A surface rich in charged side chains poses a chemical problem for any binder. Each charge it buries gives up contact with water and needs a suitable partner in return, while the nonpolar patches in between call for a close fit. The site considered here, on a putative phosphohistidine phosphatase from Actinomycetes, is such a surface, with a glutamate-rich helix bordered by loops of mixed character. The binder is an antibody Fv.

Target sequence: MPTLLLIRHAKSVWPHDEPDDQRRDLAPRGRRQAPEVGRWLHGSGLAPALAVVSPATRAQKTWELIAPELDAEVEVRTEPAAYAFSGEQIIDLVRALPADVECAAIVGHNPALEELAELLTGESVRLVTSALAVVQVPEFATAGDGGGTLRSAGRPASEDLQLRPF

Starting Fv: VH: QVQLLESGAELARPGASVKLSCKASGYTFRRSSMQWVRQRPGQGLEWIGAIFPYIGKTRYSQKFKGKATLTADTSSSTASMQLSSLASEDSAVYYCARGSRLMGYWGQGTSVTVSS VL: DIQMTQSPSSLSASLGGKVTITCKANQDIEDSVAWYQHKPGKGPRLLIYYDFNLASGISSRFSGSGSGRDYSFSISNLEPEDAATYYCLQIFTQSQTFGGGTKLEIK

Modelled complex:
Amino acid sequence: MPTLLLIRHAKSVWPHDEPDDQRRDLAPRGRRQAPEVGRWLHGSGLAPALAVVSPATRAQKTWELIAPELDAEVEVRTEPAAYAFSGEQIIDLVRALPADVECAAIVGHNPALEELAELLTGESVRLVTSALAVVQVPEFATAGDGGGTLRSAGRPASEDLQLRPF
Amino acid sequence: QVQLLESGAELARPGASVKLSCKASGYTFRRSSMQWVRQRPGQGLEWIGAIFPYIGKTRYSQKFKGKATLTADTSSSTASMQLSSLASEDSAVYYCARGSRLMGYWGQGTSVTVSS
Amino acid sequence: DIQMTQSPSSLSASLGGKVTITCKANQDIEDSVAWYQHKPGKGPRLLIYYDFNLASGISSRFSGSGSGRDYSFSISNLEPEDAATYYCLQIFTQSQTFGGGTKLEIK
Repeated sequence: MPTLLLIRHAKSVWPHDEPDDQRRDLAPRGRRQAPEVGRWLHGSGLAPALAVVSPATRAQKTWELIAPELDAEVEVRTEPAAYAFSGEQIIDLVRALPADVECAAIVGHNPALEELAELLTGESVRLVTSALAVVQVPEFATAGDGGGTLRSAGRPASEDLQLRPF
Repeated sequence: QVQLLESGAELARPGASVKLSCKASGYTFRRSSMQWVRQRPGQGLEWIGAIFPYIGKTRYSQKFKGKATLTADTSSSTASMQLSSLASEDSAVYYCARGSRLMGYWGQGTSVTVSS
Repeated sequence: DIQMTQSPSSLSASLGGKVTITCKANQDIEDSVAWYQHKPGKGPRLLIYYDFNLASGISSRFSGSGSGRDYSFSISNLEPEDAATYYCLQIFTQSQTFGGGTKLEIK
């Protein structure tokens, strides 16, 4: 059963500091918190083989800060479709993930990632900046029927982000 | 083109139950949560709960546990809320709204009047 | 359930002016606030989500900010159509909570 990591980008500057949404960069808090996601994934044995990353600056920079902490080689795909704000806009990315990948990440935005987590598992989650959901699905190609399992959700420094038994 | 069409006004006696419906169109009903909100006369908005239609998973405000029961019928694209043991304080306008946690699309509201 | 204390309960302002409305949670809610507009006879309308993001089709005259427990919402260059009741909503927990509302009148 493959694992899907739904990673919300880290804390970003406010819109008045950068009016072009796609170009908004990380704030200092975001630069501190993003590596924590990578360290948590490494320590949990959840380094993905493939990361699908939104082209937005804040998502790209979040992944750039996560990746060195994984101590693993990760194929990165920048996908315009991951710059999405609804779960229905992004479910097709999940279904297109290679069947032989056991762990993949999507780095993106809310509400799309929260909606996607609910569509995959039937559970409502709140993904704050630098938070992730760890989801297991029977297979990527048929994902979106609520048949997946939410293993954990939260920010690495949160008590909420702990792996649940199956 | 998302539309949420709520059922008509209800007049009920204290102690009775009513079932309100919300018919959705313009999106894939089973793939998006439906939420319920009420507004009593002269009061603010109150969040009641939500249902994810595909598997029927629900969440409720603590205040409305035991008062409201949310269901969904994916074959008719209809969400429903049953209000039980009605009292005068349940007189309100009840809204359905689409979204996982945000409520971006709303019904027109259904008036419920509880009087003896 | 989280308590959301919204202030003020009502206010009156002149056309072209600016108003600010606040919500305070009884615990940290991690930038998990949305803002709604409600006019009589209509369903509410989402204006701002996750503190500062404009909903689709919403004017940049609306803005939001805040962190932790303290959140604010502003309308600049007030127009007659802005007369409405405004609500914050915390979406941090499974059981969501509206603030008490702020009725805005335009003079």

Nothing here is measured in the laboratory; all structures and effects are computed predictions. Residues are numbered sequentially along each chain, not by an antibody convention. Each candidate is built on and compared with the template, the best design up to that point.

## Candidate 1: heavy-chain Y54I/light-chain Y49K

This pair of substitutions is expected to leave affinity about the same, and the template is kept. In CDR-H2, heavy-chain Y54 lies against target D145 and G146, whereas isoleucine reaches only D145. In the framework, light-chain Y49 rests on target P111, whereas lysine finds no steady partner. Other contacts loosen, but light-chain D51 gains a salt bridge to target R8. Neither tyrosine appears indispensable, although a joint change can conceal opposing effects.

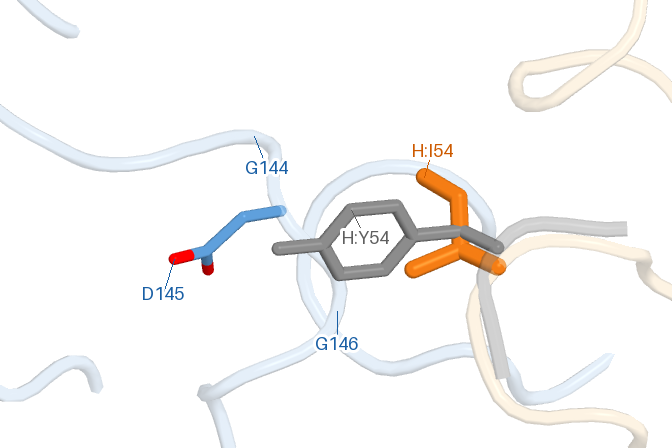
Heavy-chain Y54I beside target G144, D145 and G146, with the old side chain in gray, the new one in orange and target residues in blue. These views use one predicted model apiece and draw its polar contacts as dashes; some don't hold up in repeat predictions, and the text doesn't count them.

## Candidate 2: heavy-chain L102D

The calculation disfavors heavy-chain L102D. This CDR-H3 leucine covers target P111, part of the glutamate-rich helix, and aspartate makes no lasting contact in its place. A proline ring offers a nonpolar surface and no hydrogen-bond donor, so a short carboxylate probably has little to gain there.

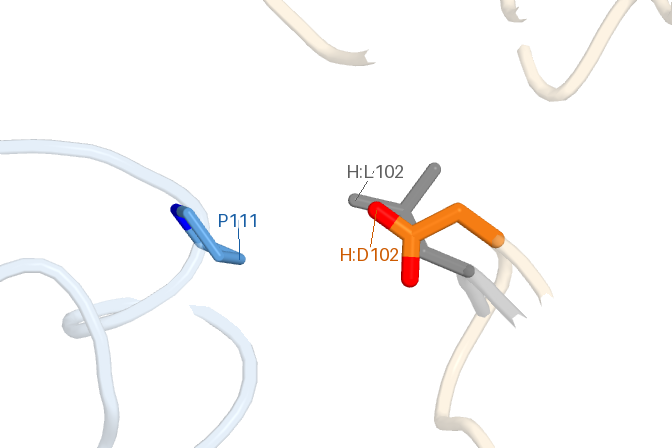
Heavy-chain L102D near target P111.

## Candidate 3: heavy-chain S33R

Heavy-chain S33R is predicted to destabilize the complex severely. The CDR-H1 serine hydrogen-bonds to target E118. Arginine forms a salt bridge with that glutamate and a hydrogen bond to target S124, which looks attractive in isolation. However, heavy-chain Y54, R59 and R101 lose their packing against target G146, S124 and V125, respectively. The long side chain probably displaces its neighbors, costing more than the charge pair returns.

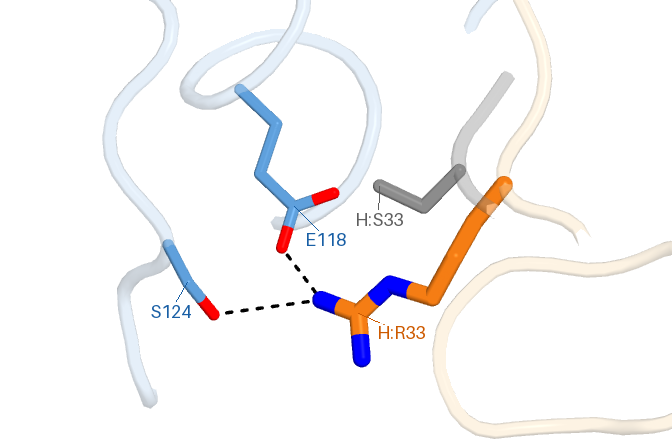
Heavy-chain S33R with target E118 and S124.

## Candidate 4: heavy-chain S100M

A large reduction in affinity is expected from heavy-chain S100M. In CDR-H3, the serine sits against target E115 and hydrogen-bonds to E118; methionine touches both but bonds to neither. Salt bridges appear elsewhere, yet heavy-chain S33 loses its own bond to target E118, and heavy-chain F52 and R59 lose contact with target G122 and S124. This rearrangement suggests too much bulk against the helix.

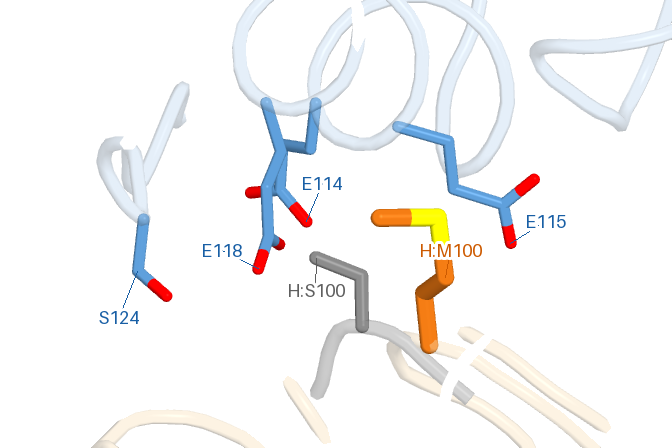
Heavy-chain S100M among target E114, E115, E118 and S124.

## Candidate 5: heavy-chain R101K

Heavy-chain R101K is predicted to destabilize the complex. The CDR-H3 arginine hydrogen-bonds to target S124 and lies along V125 and R126 in the same loop. Lysine only grazes these residues, and light-chain S32 also loses its hold on target R126. Since the charge is unchanged, the likely explanation is that the broad, flat guanidinium group provides packing and hydrogen-bond geometry that an amine cannot match.

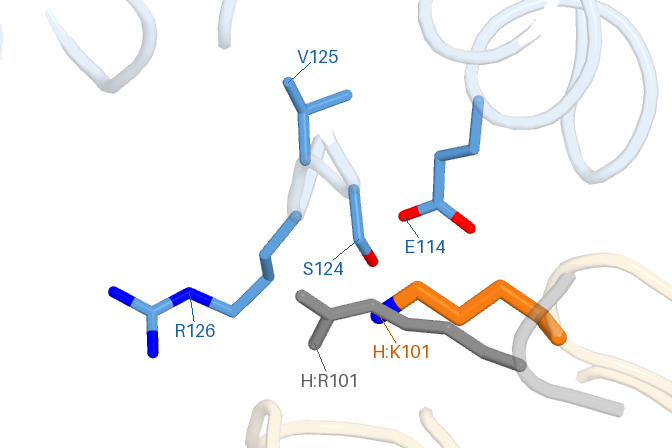
Heavy-chain R101K near target E114, S124, V125 and R126.

## Candidate 6: heavy-chain I55K

With heavy-chain I55K, predicted affinity is essentially unchanged, so the template stands. The CDR-H2 isoleucine rests on target G122. Lysine reaches instead to target G146, packing against it and hydrogen-bonding to its backbone. Heavy-chain R30 gains a salt bridge to target D145, while some packing on target L119 and V125 disappears. The gains and losses seem to balance.

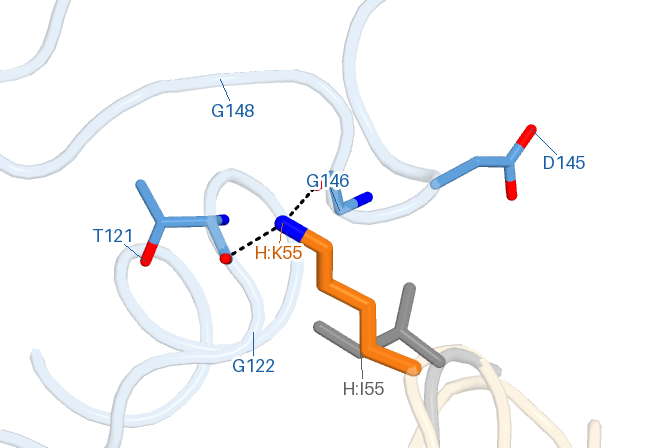
Heavy-chain I55K with target T121, G122, D145, G146 and G148.

## Candidate 7: light-chain Y50F

The calculation strongly disfavors light-chain Y50F. This CDR-L2 tyrosine contacts target N110, P111 and R126 and hydrogen-bonds to E114. Phenylalanine keeps the N110 and P111 contacts but loses the other interactions. Because only the hydroxyl is removed, its bond to the target glutamate probably both satisfies that charge and holds the ring in position.

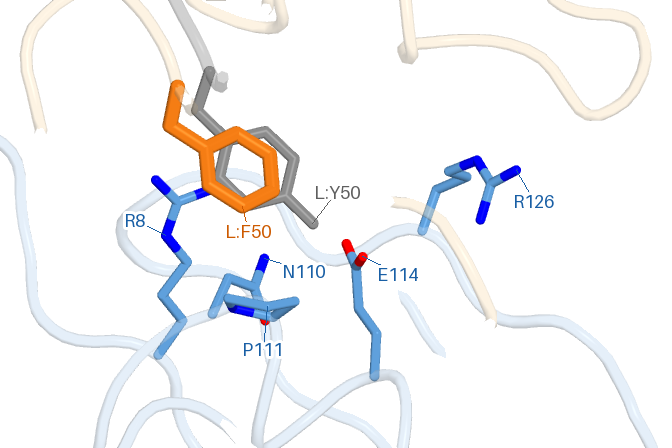
Light-chain Y50F among target R8, N110, P111, E114 and R126.

## Candidate 8: light-chain F52W

Light-chain F52W is neutral in the calculation and is not adopted. The CDR-L2 phenylalanine packs against target W14, P15 and R24. Tryptophan retains W14 and P15 but no longer engages R24. This patch appears to accept either aromatic ring, with no reward for the larger one.

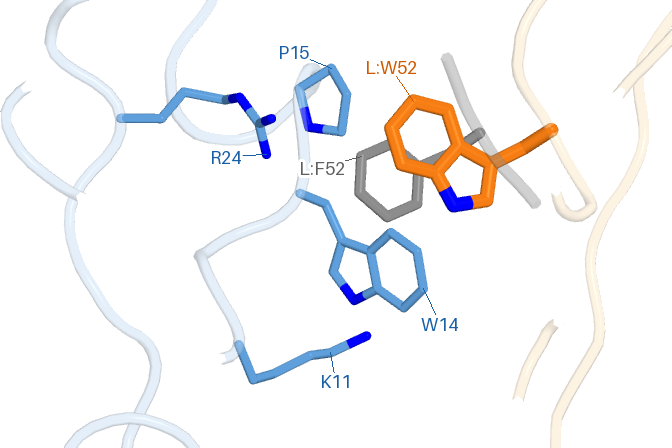
Light-chain F52W beside target K11, W14, P15 and R24.

## Candidate 9: light-chain I91L

Light-chain I91L is expected to enhance affinity, and this candidate becomes the template. Both side chains at this CDR-L3 position merely brush target R126, so direct contact does not explain the result. The gains lie elsewhere: heavy-chain T28 forms a backbone hydrogen bond with target E88, light-chain Y50 packs against target E114, and light-chain D51 pairs with target R8. Moving the side-chain branch may let the antibody loops settle differently.

Light-chain D31 loses a backbone hydrogen bond to target R126, as it also does in several neutral and disfavored candidates. That bond is therefore a poor guide to outcome.

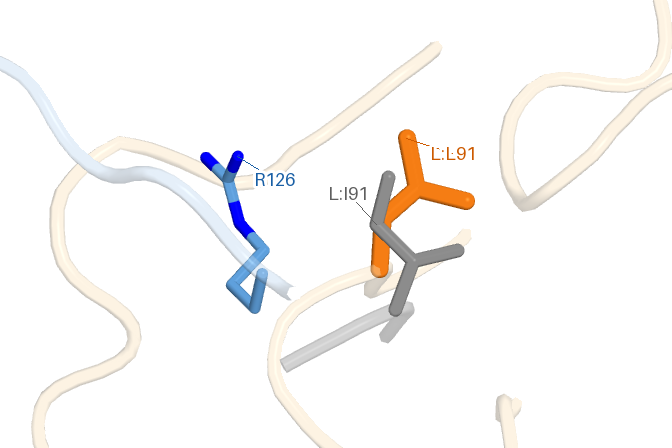
Light-chain I91L near target R126.

## Candidate 10: heavy-chain R31Y

Heavy-chain R31Y is predicted to stabilize the complex and joins light-chain I91L in the template. The CDR-H1 arginine packs on target L119 but brings its positive charge close to target R95. Tyrosine preserves the L119 contact, adds packing against target E88 and hydrogen-bonds to R95. The benefit plausibly comes from turning a repulsive neighbor into a polar partner while covering more surface.

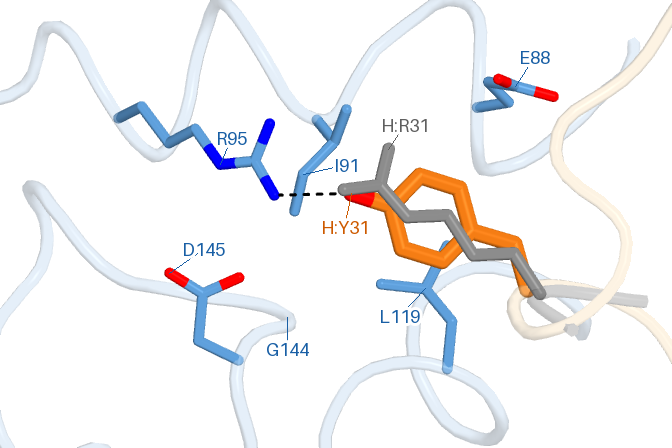
Heavy-chain R31Y with target E88, I91, R95, L119, G144 and D145.

## Candidate 11: heavy-chain L102A

Affinity is expected to fall sharply with heavy-chain L102A. Alanine fails to maintain the leucine's contact with target P111, and the adjacent heavy-chain R101 loses both its packing and its backbone hydrogen bond at target V125. Aspartate at this position also disrupts the P111 and V125 contacts, so added charge cannot be the whole explanation. A sizable nonpolar side chain seems necessary to cover the proline and support the neighboring arginine.

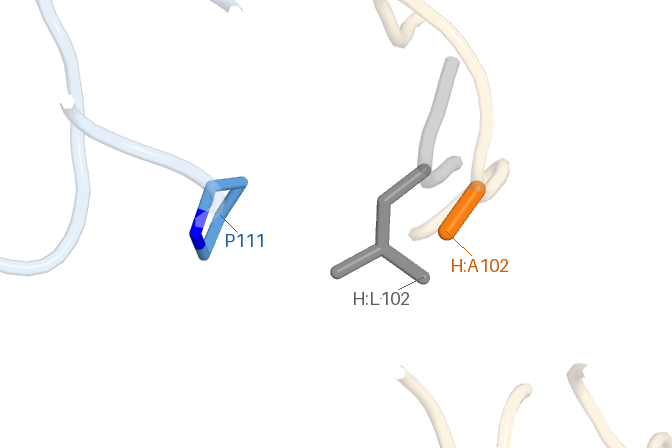
Heavy-chain L102A near target P111.

## Candidate 12: light-chain Q94D

Light-chain Q94D makes no appreciable difference to predicted stability, and glutamine is retained. From CDR-L3, it hydrogen-bonds to the backbone of target S124, which the shorter aspartate scarcely reaches. A salt bridge between heavy-chain K57 and target E123 also disappears. These polar contacts apparently contribute little, perhaps because water replaces them readily.

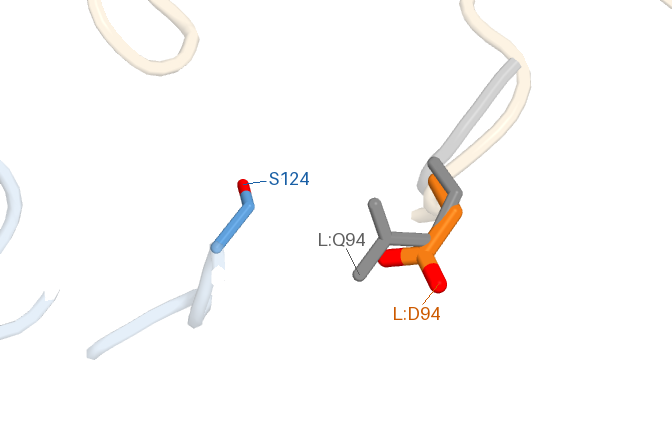
Light-chain Q94D beside target S124.

## Candidate 13: light-chain Y50V

Light-chain Y50V is heavily disfavored by the calculation. In the current template, the tyrosine packs against target N110, E114 and R126 and still hydrogen-bonds to E114. With valine, no reliable binding arrangement emerges, so new contacts cannot be described. Valine lacks both ring and hydroxyl, and the result agrees with light-chain Y50F in pointing to a specific need for tyrosine.

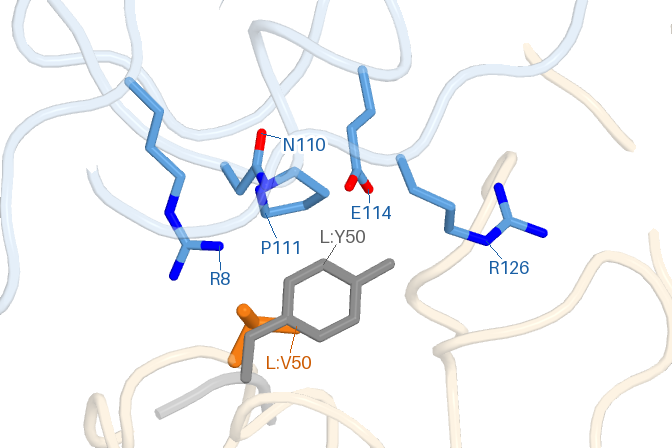
Light-chain Y50V with target R8, N110, P111, E114 and R126.

## Candidate 14: heavy-chain Y54R/light-chain E30Y

Together, these substitutions are expected to enhance affinity, and both enter the template. Heavy-chain Y54 packs on target D145 and G146 and bonds to the D145 backbone; arginine exchanges these contacts for a hydrogen bond to the backbone of target L119. In CDR-L1, light-chain E30 touches target V128 and forms a salt bridge with R155. Tyrosine gives up the bridge but keeps V128, extends onto target L161 and hydrogen-bonds to D160.

Heavy-chain L102 also gains contact with target F85, and light-chain F92 with target R126. Broader packing and new hydrogen bonds may outweigh the lost charge pair, but neither substitution is tested alone, so the credit cannot be divided.

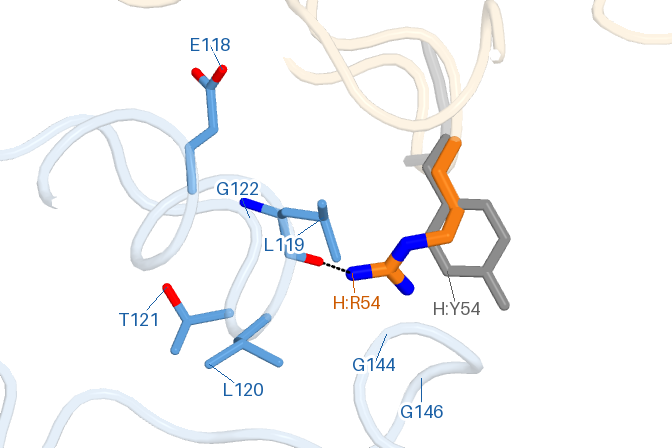
Heavy-chain Y54R among target E118, L119, L120, T121, G122, G144 and G146.

## Candidate 15: heavy-chain S100A

The calculation is indifferent to heavy-chain S100A, leaving the template as it is. Alanine keeps the serine's packing against target E115 and E118 but cannot hydrogen-bond to E118. Small adjustments nearby include a new contact between heavy-chain R101 and target E114. Methionine loses the same hydrogen bond and fares far worse, which suggests that small size matters more here than the hydroxyl.

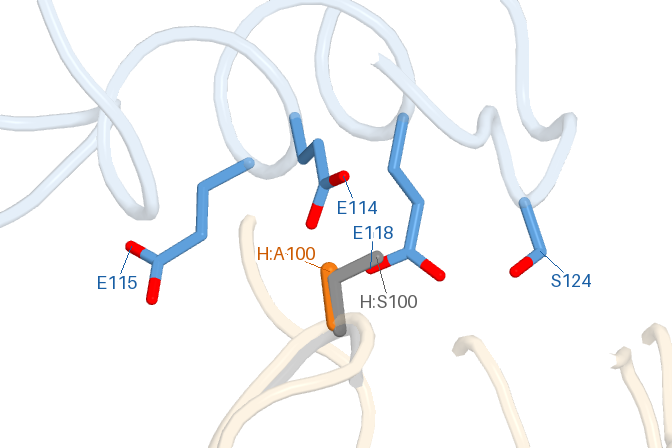
Heavy-chain S100A near target E114, E115, E118 and S124.

## The resulting design

The best design is candidate 14, carrying heavy-chain R31Y/Y54R and light-chain E30Y/I91L. It is strongly favored over the starting Fv, and its interface is predicted with confidence.

Final Fv: VH: QVQLLESGAELARPGASVKLSCKASGYTFRYSSMQWVRQRPGQGLEWIGAIFPRIGKTRYSQKFKGKATLTADTSSSTASMQLSSLASEDSAVYYCARGSRLMGYWGQGTSVTVSS VL: DIQMTQSPSSLSASLGGKVTITCKANQDIYDSVAWYQHKPGKGPRLLIYYDFNLASGISSRFSGSGSGRDYSFSISNLEPEDAATYYCLQLFTQSQTFGGGTKLEIK

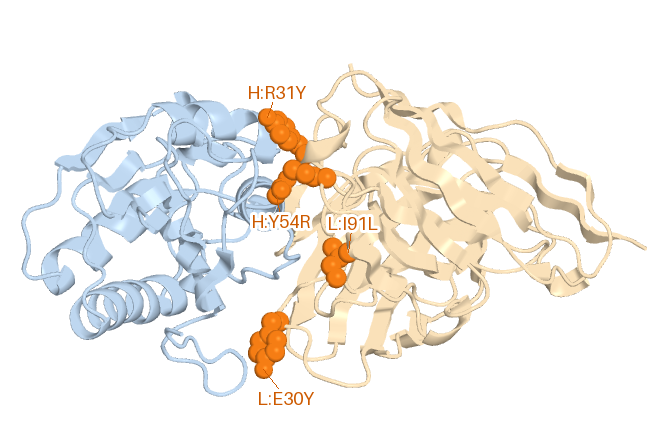
The whole final complex, with the target in pale blue, the binder in pale orange and side chains that differ from the start as orange spheres.

## What this target wants from a binder

The predictions favor a close fit along the target helix from P111 to L119 and the loop that follows it. Light-chain position 50 calls for tyrosine, with its hydroxyl directed at target E114. Heavy-chain position 101 prefers arginine along target S124 to R126, and position 102 a sizable nonpolar residue such as leucine over target P111 and F85. Facing target E118, heavy-chain positions 33 and 100 appear to need small side chains: serine at 33, and serine or alanine at 100.

Around this core, the calculation favors tyrosine at heavy-chain position 31 beside target R95, leucine at light-chain position 91 for apparently indirect reasons, and heavy-chain R54 with light-chain Y30 as a pair. Heavy-chain position 55 and light-chain positions 52 and 94 tolerate the alternatives tried.

The changes to avoid, by these predictions, are adding bulk against target E118, shortening the side chain over P111, removing the hydroxyl that meets E114, using lysine in place of the arginine along S124 to R126, and setting a positive charge beside R95. A new salt bridge is not enough to improve predicted affinity when the surrounding fit is lost.